# Mutating an antibody Fv against a RelE/ParE family toxin

The target was a type II toxin-antitoxin system RelE/ParE family toxin from Chloroflexota.

Target sequence: MYPIVFHRRPNGAIPYEEYVRSVYHAGQKTEAARIRAFVERLGQEGSQRLVARRWAEKMNDVWQLRPGQHRIFYFWHPEDERYVILNGYRKRSRRTPRTELARAESLRAEHLGG

Starting heavy (HC) and light (LC) variable domains, each numbered sequentially: VH: QVQLVQSGAEVKKPGESVKVSCKASGYTFTSYSIHWVRQAPGQGLEWMGWISPKRGRTQYNEKFKGRVTITADKSTSTAYMELSSLRSEDTAVYYCARRKNYLDYWGQGTTVTVSS VL: DIQMTQSPSSLSASVGDRVTITCKASQNVYIVLAWYQQKPGKAPKLLISSASTLQSGVPSRFSGSGSGTDFTLTISSLQPEDFATYFCQQRYNYPYTFGQGTKVEIK

Here is the predicted structure of the unmutated complex.
């Protein structure tokens, strides 16, 4: 079991929850449930096992979970010994968009700074 | 009050090892990592590594990998840094520091002198 | 490794002067940067976290600014107790590197 925390921005927003809520309100309730199940599985099994199953992938300074057509960025905080969930987006192509990766990396830096 | 108290000064010869202690008080020892930073005479600060006392996980600066070992004893709230195969360039003041987000509390430093 | 380069290496200043110290990172560290003050014979003291956040008990004459690769520590009106060496440190990626230091001396 690995602890999971969700990054909270200085303004109080939690980008992961905003994303999952948007998926739910778009009528994709089964997909929203799958996203949450993948995050739970990350906490149960750890990143290495999910990467081996191709449920997750390392991308520069962050990792992404691959629940269906959704991508959820996270990283392991080694000093605090927990996974930090950053944000999510809907896959539209095989490649991760540069803008989405940059946003996740910025959220990681925000978390580390504060 | 958070306090980090280090062991006393050491004089060593090249090839020997040194083990510096850092006793923490005034906070929950297992909740924060302990970092080790050294400073050679007249020089800047050099990060050596950290330990998370809860599970004993460590991360080392690769410059020191193979020579440095960082440990912690939860029962005494004490962290240790051992540096082996000492050289004259290892002469420095060695600091322990607690990390909340940044290094917010520091020990008083331990002078290690390596001379032939 | 992310290299942190401070300028100047040393400076001489009078009480009351405005002092500016810069720190440049070789890679983007966003705002994950701290400033430390060290007086002779003493351990470093955390002054500023996250590039611009003043630590509790640090006088308001100290300020930090910058993001990405370029950072500045400013002392608006230098006091006798501010003669010290100042270090920046990035904590964005391993190893957590410090700048070489800037020694602020009395003129």
């Amino acid at each position: 079991m690995y602890p999971i925390v969700f990054h909270r921005r200085p303004n109080g927003a939690i980008p992961y929850e905003e994303y999952v809520r948007s998926v739910y309100h778009a009528g994709q309730k089964t997909e929203a449930a799958r996203i949450r199940a993948f995050v739970e599985r990350l906490g149960q099994e750890g990143s290495q096992r999910l990467v081996a199953r191709r449920w997750a992938e390392k991308m520069n300074d962050v990792w992404q979970l691959r629940p269906g057509q959704h991508r959820i960025f996270y990283f392991w905080h080694p000093e605090d010994e927990r996974y930090v969930i950053l944000n999510g987006y809907r896959k539209r192509s095989r490649r991760t968009p540069r803008t989405e990766l940059a946003r996740a990396e910025s959220l990681r830096a925000e978390h580390l700074g504060g | 009050q958070v306090q980090l108290v280090q062991s006393g000064a050491e004089v060593k010869k090249p090839g020997e090892s040194v083990k510096v202690s850092c006793k923490a008080s005034g906070y929950t020892f297992t909740s924060y990592s302990i970092h080790w930073v050294r400073q050679a005479p007249g020089q800047g600060l050099e990060w050596m590594g950290w330990i998370s006392p809860k599970r004993g996980r460590t991360q080392y600066n690769e410059k020191f990998k193979g020579r440095v070992t960082i440990t912690a004893d939860k029962s005494t709230s004490t962290a240790y840094m051992e540096l082996s195969s000492l050289r004259s360039e290892d002469t420095a003041v060695y600091y322990c520091a607690r990390r909340k987000n940044y290094l917010d509390y520091w020990g008083q430093g331990t002078t290690v002198t390596v001379s032939s | 490794d992310i290299q942190m380069t401070q300028s100047p290496s040393s400076l001489s200043a009078s009480v009351g002067d405005r002092v500016t110290i810069t720190c440049k990172a070789s890679q983007n560290v966003y705002i994950v940067l701290a400033w430390y003050q060290q007086k002779p014979g003493k351990a470093p003291k955390l002054l500023i976290s996250s590039a611009s956040t003043l630590q509790s008990g640090v006088p308001s004459r100290f300020s930090g600014s910058g993001s990405g690769t370029d950072f500045t520590l400013t002392i608006s009106s230098l006091q006798p107790e501010d003669f010290a060496t100042y270090f920046c440190q990035q904590r964005y990626n391993y190893p957590y590197t410090f700048g070489q230091g800037t020694k602020v001396e009395i003129k």

All structures and binding effects described here were inferred by computation, not observed in experiments.

## Round 1

LC Tyr92, mutated to Phe, had hydrogen-bonded to target Asp61 and Arg108 and packed against both and Ala109. Compared with the parent, the best design so far, the mutation was predicted to reduce affinity and was dropped. Phe kept only the backbone bond to Arg108 and the Ala109 contact, suggesting that the hydroxyl had anchored the ring at Asp61.

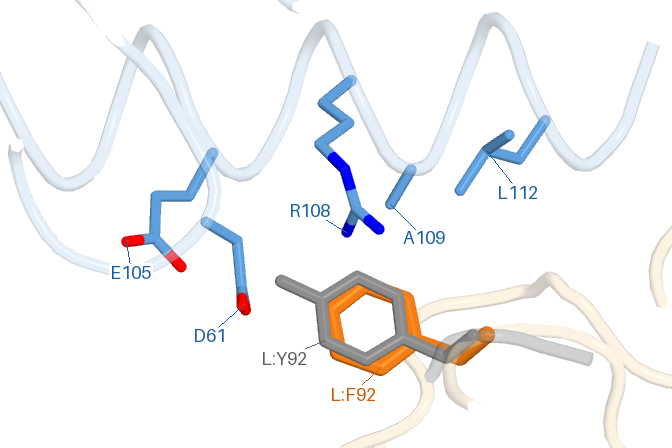
LC Tyr92 (gray) to Phe (orange), with target Asp61, Glu105, Arg108, Ala109 and Leu112 in blue. In every panel, a dashed line is a polar contact in that particular model; a bond that most other predictions lack is treated as absent in the text.

## Round 2

HC Ser33 to Ile was paired with HC Ser52 to Val. Ser33 had hydrogen-bonded to target Glu79, and Ser52 to its backbone and to Glu81. Modeling suggested much looser binding, and the parent stayed. No reliable pose emerged, leaving the responsible mutation unclear.

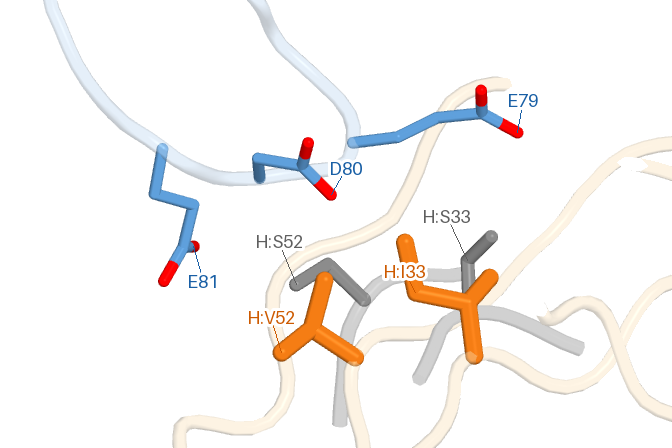
HC Ser33 to Ile and Ser52 to Val, with target Glu79, Asp80 and Glu81.

## Round 3

LC Val29 to Ile accompanied LC Tyr92 to Pro. Only Tyr92 had steadily touched the target, at Asp61, Arg108 and Ala109. The pair seemed to hurt predicted binding and was discarded. Pro retained just the backbone bond to Arg108, while LC Asn93 lost its hydrogen bonds, perhaps because proline distorted the loop.

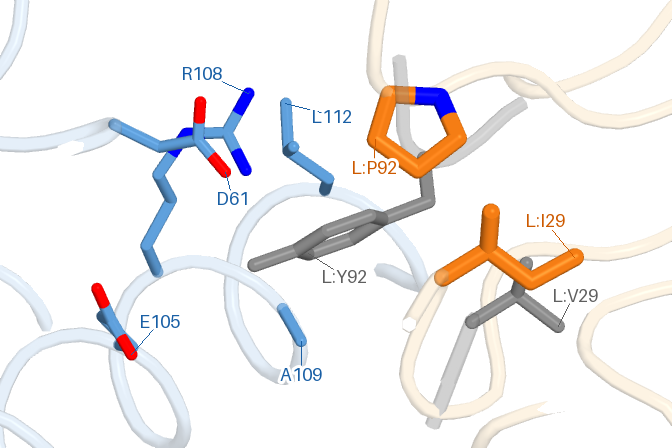
LC Val29 to Ile and Tyr92 to Pro, with target Asp61, Arg108 and Ala109.

## Round 4

HC Ser52 to Val, alone, removed the hydroxyl bonded to target Glu79 and Glu81. Computed affinity increased, and this variant became the parent. Val packed against both glutamates, apparently outweighing the lost bonds and HC Arg57's lost contact with Glu81. This implicated HC Ile33 in round 2.

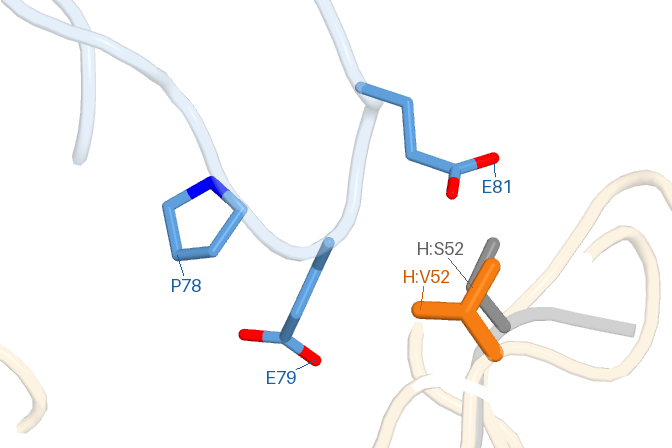
HC Ser52 to Val, with target Pro78, Glu79 and Glu81.

## Round 5

Binding was evaluated for HC Val52 to Lys, where Val had rested against target Glu79 and Glu81. The mutation greatly hurt predicted binding, so Val stayed. The complex could not be modeled confidently; despite its complementary charge, lysine may have been too long to fit.

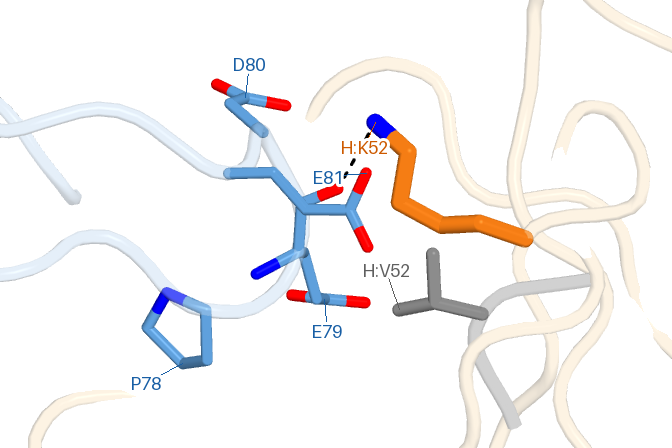
HC Val52 to Lys, with target Pro78 through Glu81.

## Round 6

HC Arg99, mutated to Lys, had formed salt bridges with target Asp80 and Glu79, also packing against the latter. The mutation was predicted to reduce affinity sharply and was rejected. No dependable pose remained, but bridging both acids plausibly required arginine's broad guanidinium group.

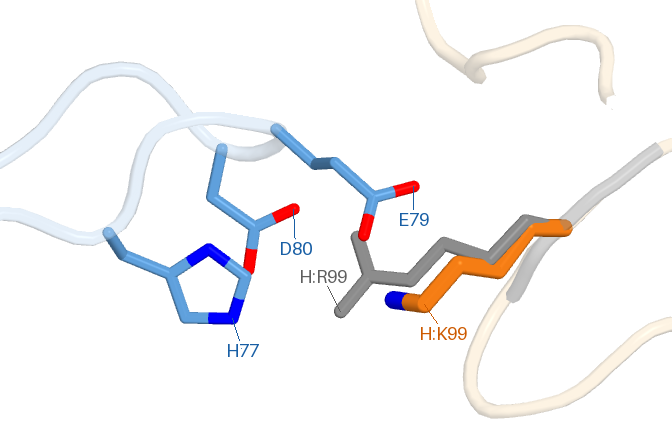
HC Arg99 to Lys, overlaid on the parent's pose, with target His77, Glu79 and Asp80.

## Round 7

HC Tyr32 to Leu came with LC Asn93 to Arg. Tyr32 had lacked steady contacts, while Asn93 had hydrogen-bonded to target Asp61 and Arg108. The modeled complex suggested tighter binding, and both were carried forward. Arg93 formed a salt bridge with Asp61, while Leu32 made no lasting contact and LC Ser50 and Tyr92 lost interactions. The bridge was a plausible cause, though neither mutation was tested alone.

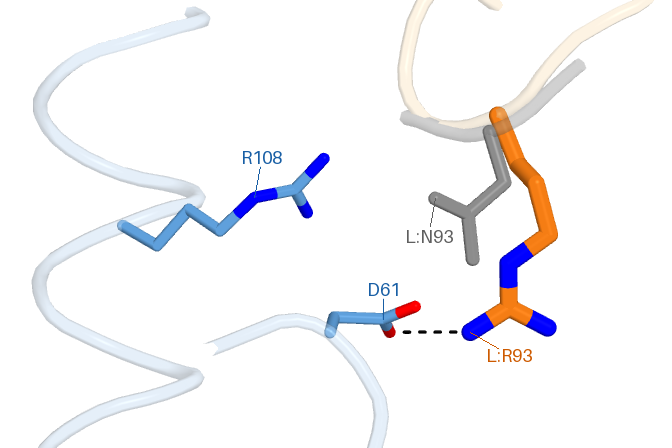
LC Asn93 to Arg, with target Asp61 and Arg108.

## Round 8

HC Ser33 to Arg and HC Val52 to Ser replaced a hydrogen-bond partner of target Glu79 and a residue packed against Glu79 and Glu81. The pair seemed to hurt predicted binding severely and was dropped. No trustworthy pose resulted. Because the starting design had accommodated Ser52, crowding by Arg33 was the likelier cause.

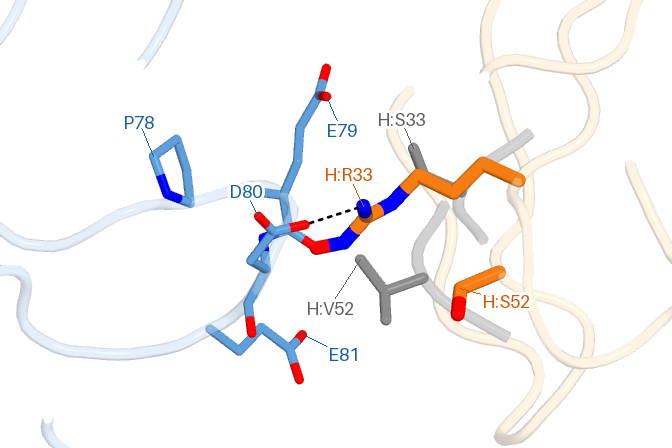
HC Ser33 to Arg and Val52 to Ser, with target Pro78 through Glu81.

## Round 9

HC Trp50 to Phe joined LC Tyr30 to Asp. Trp50 had covered target Pro78 and Glu79, and Tyr30 had lain along target Glu105, Ser106 and Ala109. Computed affinity decreased steeply, and the parent stayed. The pose was uncertain; a smaller ring, repulsion between Asp30 and Glu105, or both could have contributed.

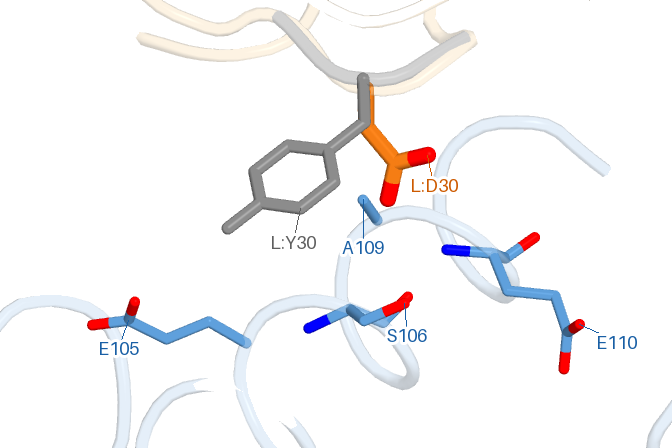
LC Tyr30 to Asp, overlaid on the parent's pose, with target Glu105, Ser106, Ala109 and Glu110.

## Round 10

LC Val29 to Ile was evaluated alone, at a position without steady target contact. It made little difference to predicted binding and was not kept. Ile also stayed off the target, although HC Arg57 gained a salt bridge to target Glu81. This pointed to LC Pro92 as the liability in round 3.

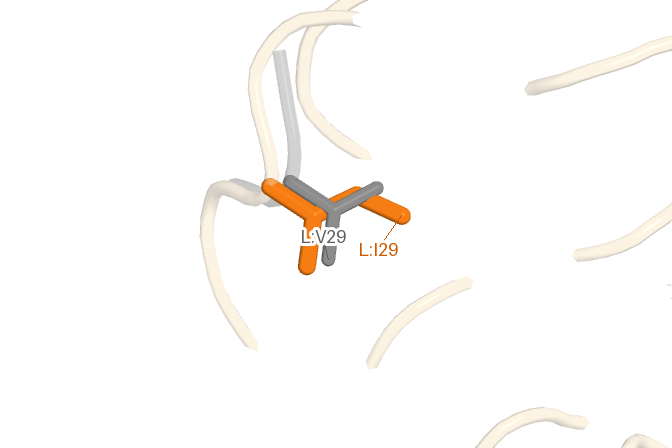
LC Val29 to Ile, with no target residue near enough to draw.

## Round 11

HC Arg55, mutated to Asn, had packed against target Glu81 and formed a salt bridge with it. The mutation was predicted to reduce affinity and was discarded. Asn offered Glu81 only a hydrogen bond, and contacts gained by LC Ser50 and Tyr92 apparently could not offset the lost charge pairing.

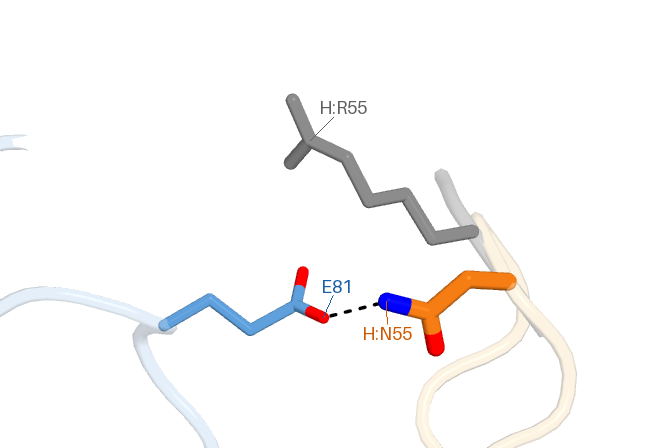
HC Arg55 to Asn, with target Glu81.

## Round 12

LC Arg91 to Tyr accompanied LC Tyr92 to Thr. Arg91 had formed a salt bridge with target Glu79, while Tyr92 had engaged target Asp61 and Ala109. The modeled complex suggested far looser binding, so neither was kept. The pose shifted, with Tyr91 merely grazing target Leu112 and Thr92 brushing target Arg108, probably because both anchors were gone.

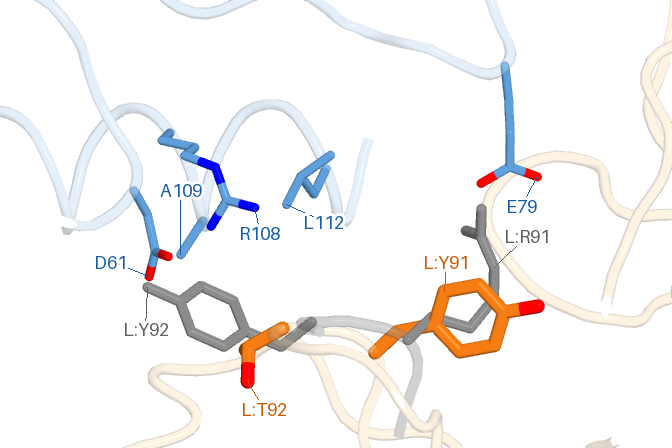
LC Arg91 to Tyr and Tyr92 to Thr, with target Asp61, Glu79, Arg108 and Leu112.

## Round 13

HC Val52 to Ile was paired with LC Tyr94 to Arg. Val52 had touched target Glu79 and Glu81, and Tyr94 target Pro78. The pair seemed to do little to predicted binding, and the parent stayed. Ile preserved valine's packing, whereas Arg94 found no steady partner. Contacts regained by LC Tyr92 may have compensated.

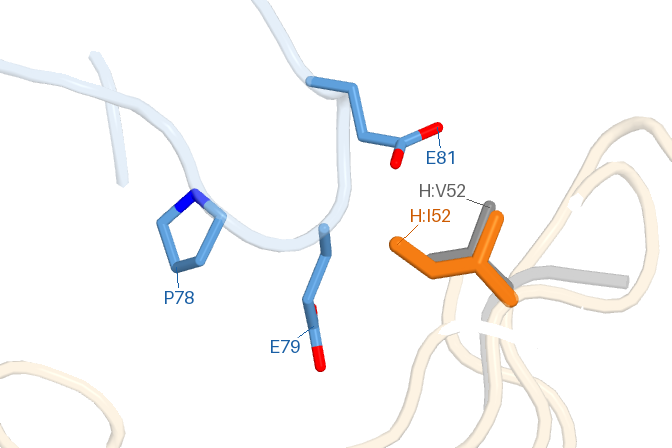
HC Val52 to Ile, with target Pro78, Glu79 and Glu81.

## Round 14

HC Arg55 to Asn came with LC Tyr30 to Lys. Arg55 had paired with target Glu81, and Tyr30 had covered target Glu105, Ser106 and Ala109. Computed affinity decreased greatly, and both were dropped. Asn55 hydrogen-bonded to Glu81, and Lys30 touched Glu105 and Ala109 but missed Ser106. The loss exceeded that from Asn55 alone, suggesting that this helix preferred a broad ring.

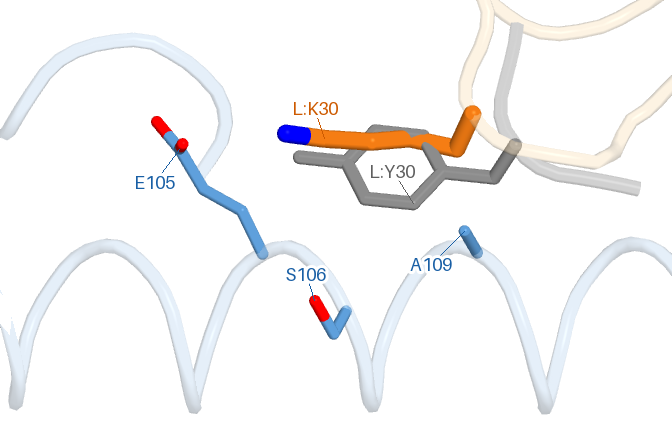
LC Tyr30 to Lys, with target Glu105, Ser106 and Ala109.

## Round 15

Binding was evaluated for HC Ser31 to Glu, where Ser had no lasting target contact. It neither clearly helped nor hurt predicted binding and was not retained. Glu likewise made no steady contact, probably explaining the tolerance, although HC Arg57 again gained a salt bridge to target Glu81.

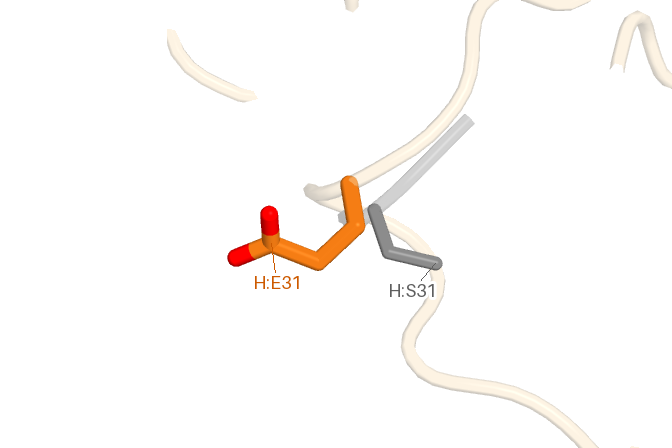
HC Ser31 to Glu, with no target residue near enough to draw.

## Round 16

HC Lys100 to Asn accompanied LC Tyr96 to Leu. Lys100 had lacked steady contacts, and Tyr96 had only grazed target Glu79. The pair was predicted to enhance affinity and entered the parent. Neither new residue steadily touched the target, so direct contacts did not explain the gain. It may have been indirect: HC Arg57 formed a salt bridge with target Glu81, and LC Tyr92 regained contacts with target Asp61 and Arg108.

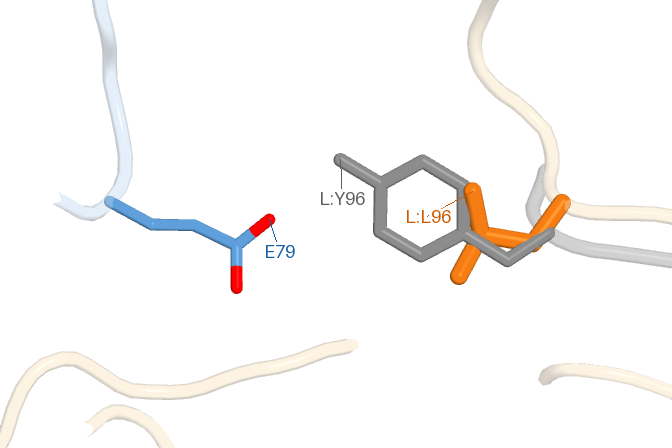
LC Tyr96 to Leu, with target Glu79.

## Round 17

HC Trp50 to Val joined HC Asn101 to Leu. Trp50 had covered target Pro78 and Glu79, while Asn101 had skimmed target Leu112 through Gly114. The modeled complex suggested looser binding, and the parent stayed. Val50 reached only Glu79, and Leu101 rested against Gly114. Uncovering Pro78 was a plausible cause, though the mutations were not separated.

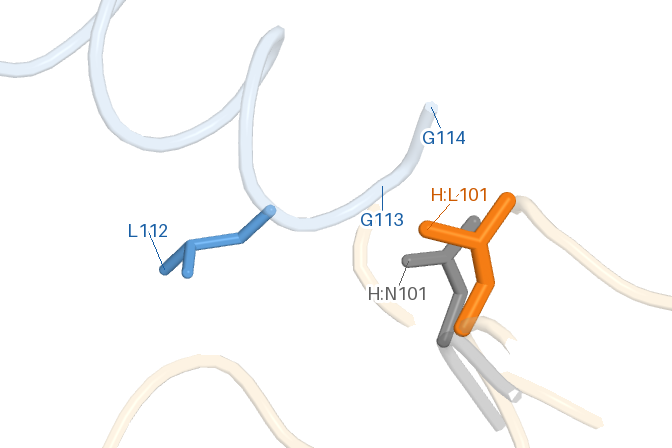
HC Asn101 to Leu, with target Leu112, Gly113 and Gly114.

## The final design and its lessons

The best design came from round 16 and was predicted to bind far better than the start. It carried HC Tyr32 to Leu, Ser52 to Val and Lys100 to Asn, plus LC Asn93 to Arg and Tyr96 to Leu.

Final sequence: VH: QVQLVQSGAEVKKPGESVKVSCKASGYTFTSLSIHWVRQAPGQGLEWMGWIVPKRGRTQYNEKFKGRVTITADKSTSTAYMELSSLRSEDTAVYYCARRNNYLDYWGQGTTVTVSS VL: DIQMTQSPSSLSASVGDRVTITCKASQNVYIVLAWYQQKPGKAPKLLISSASTLQSGVPSRFSGSGSGTDFTLTISSLQPEDFATYFCQQRYRYPLTFGQGTKVEIK

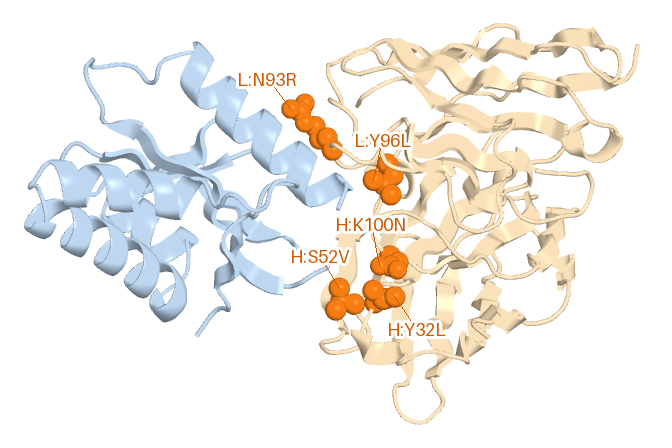
The final complex, with the target pale blue, the binder pale orange and the mutated side chains as orange spheres.

The predictions favored surrounding the target's acidic Glu79 to Glu81 stretch with arginines at HC 55, 57 and 99 and LC 91, supported by hydrogen bonds from HC Ser33 and His35. Packing there was best served by a large ring at HC 50 and a compact, branched hydrophobic residue at HC 52. Along the target helix bearing Glu105 and Ala109, they favored tyrosines at LC 30 and 92, with the latter's hydroxyl, and probably LC Arg93, holding target Asp61.

They disfavored bulk at HC 33, replacing either of those tyrosines, and giving up the arginine salt bridges. Positive charge alone was not enough for this acidic surface: designs with lysine at HC 52, HC 99 or LC 30 were all predicted to bind far worse.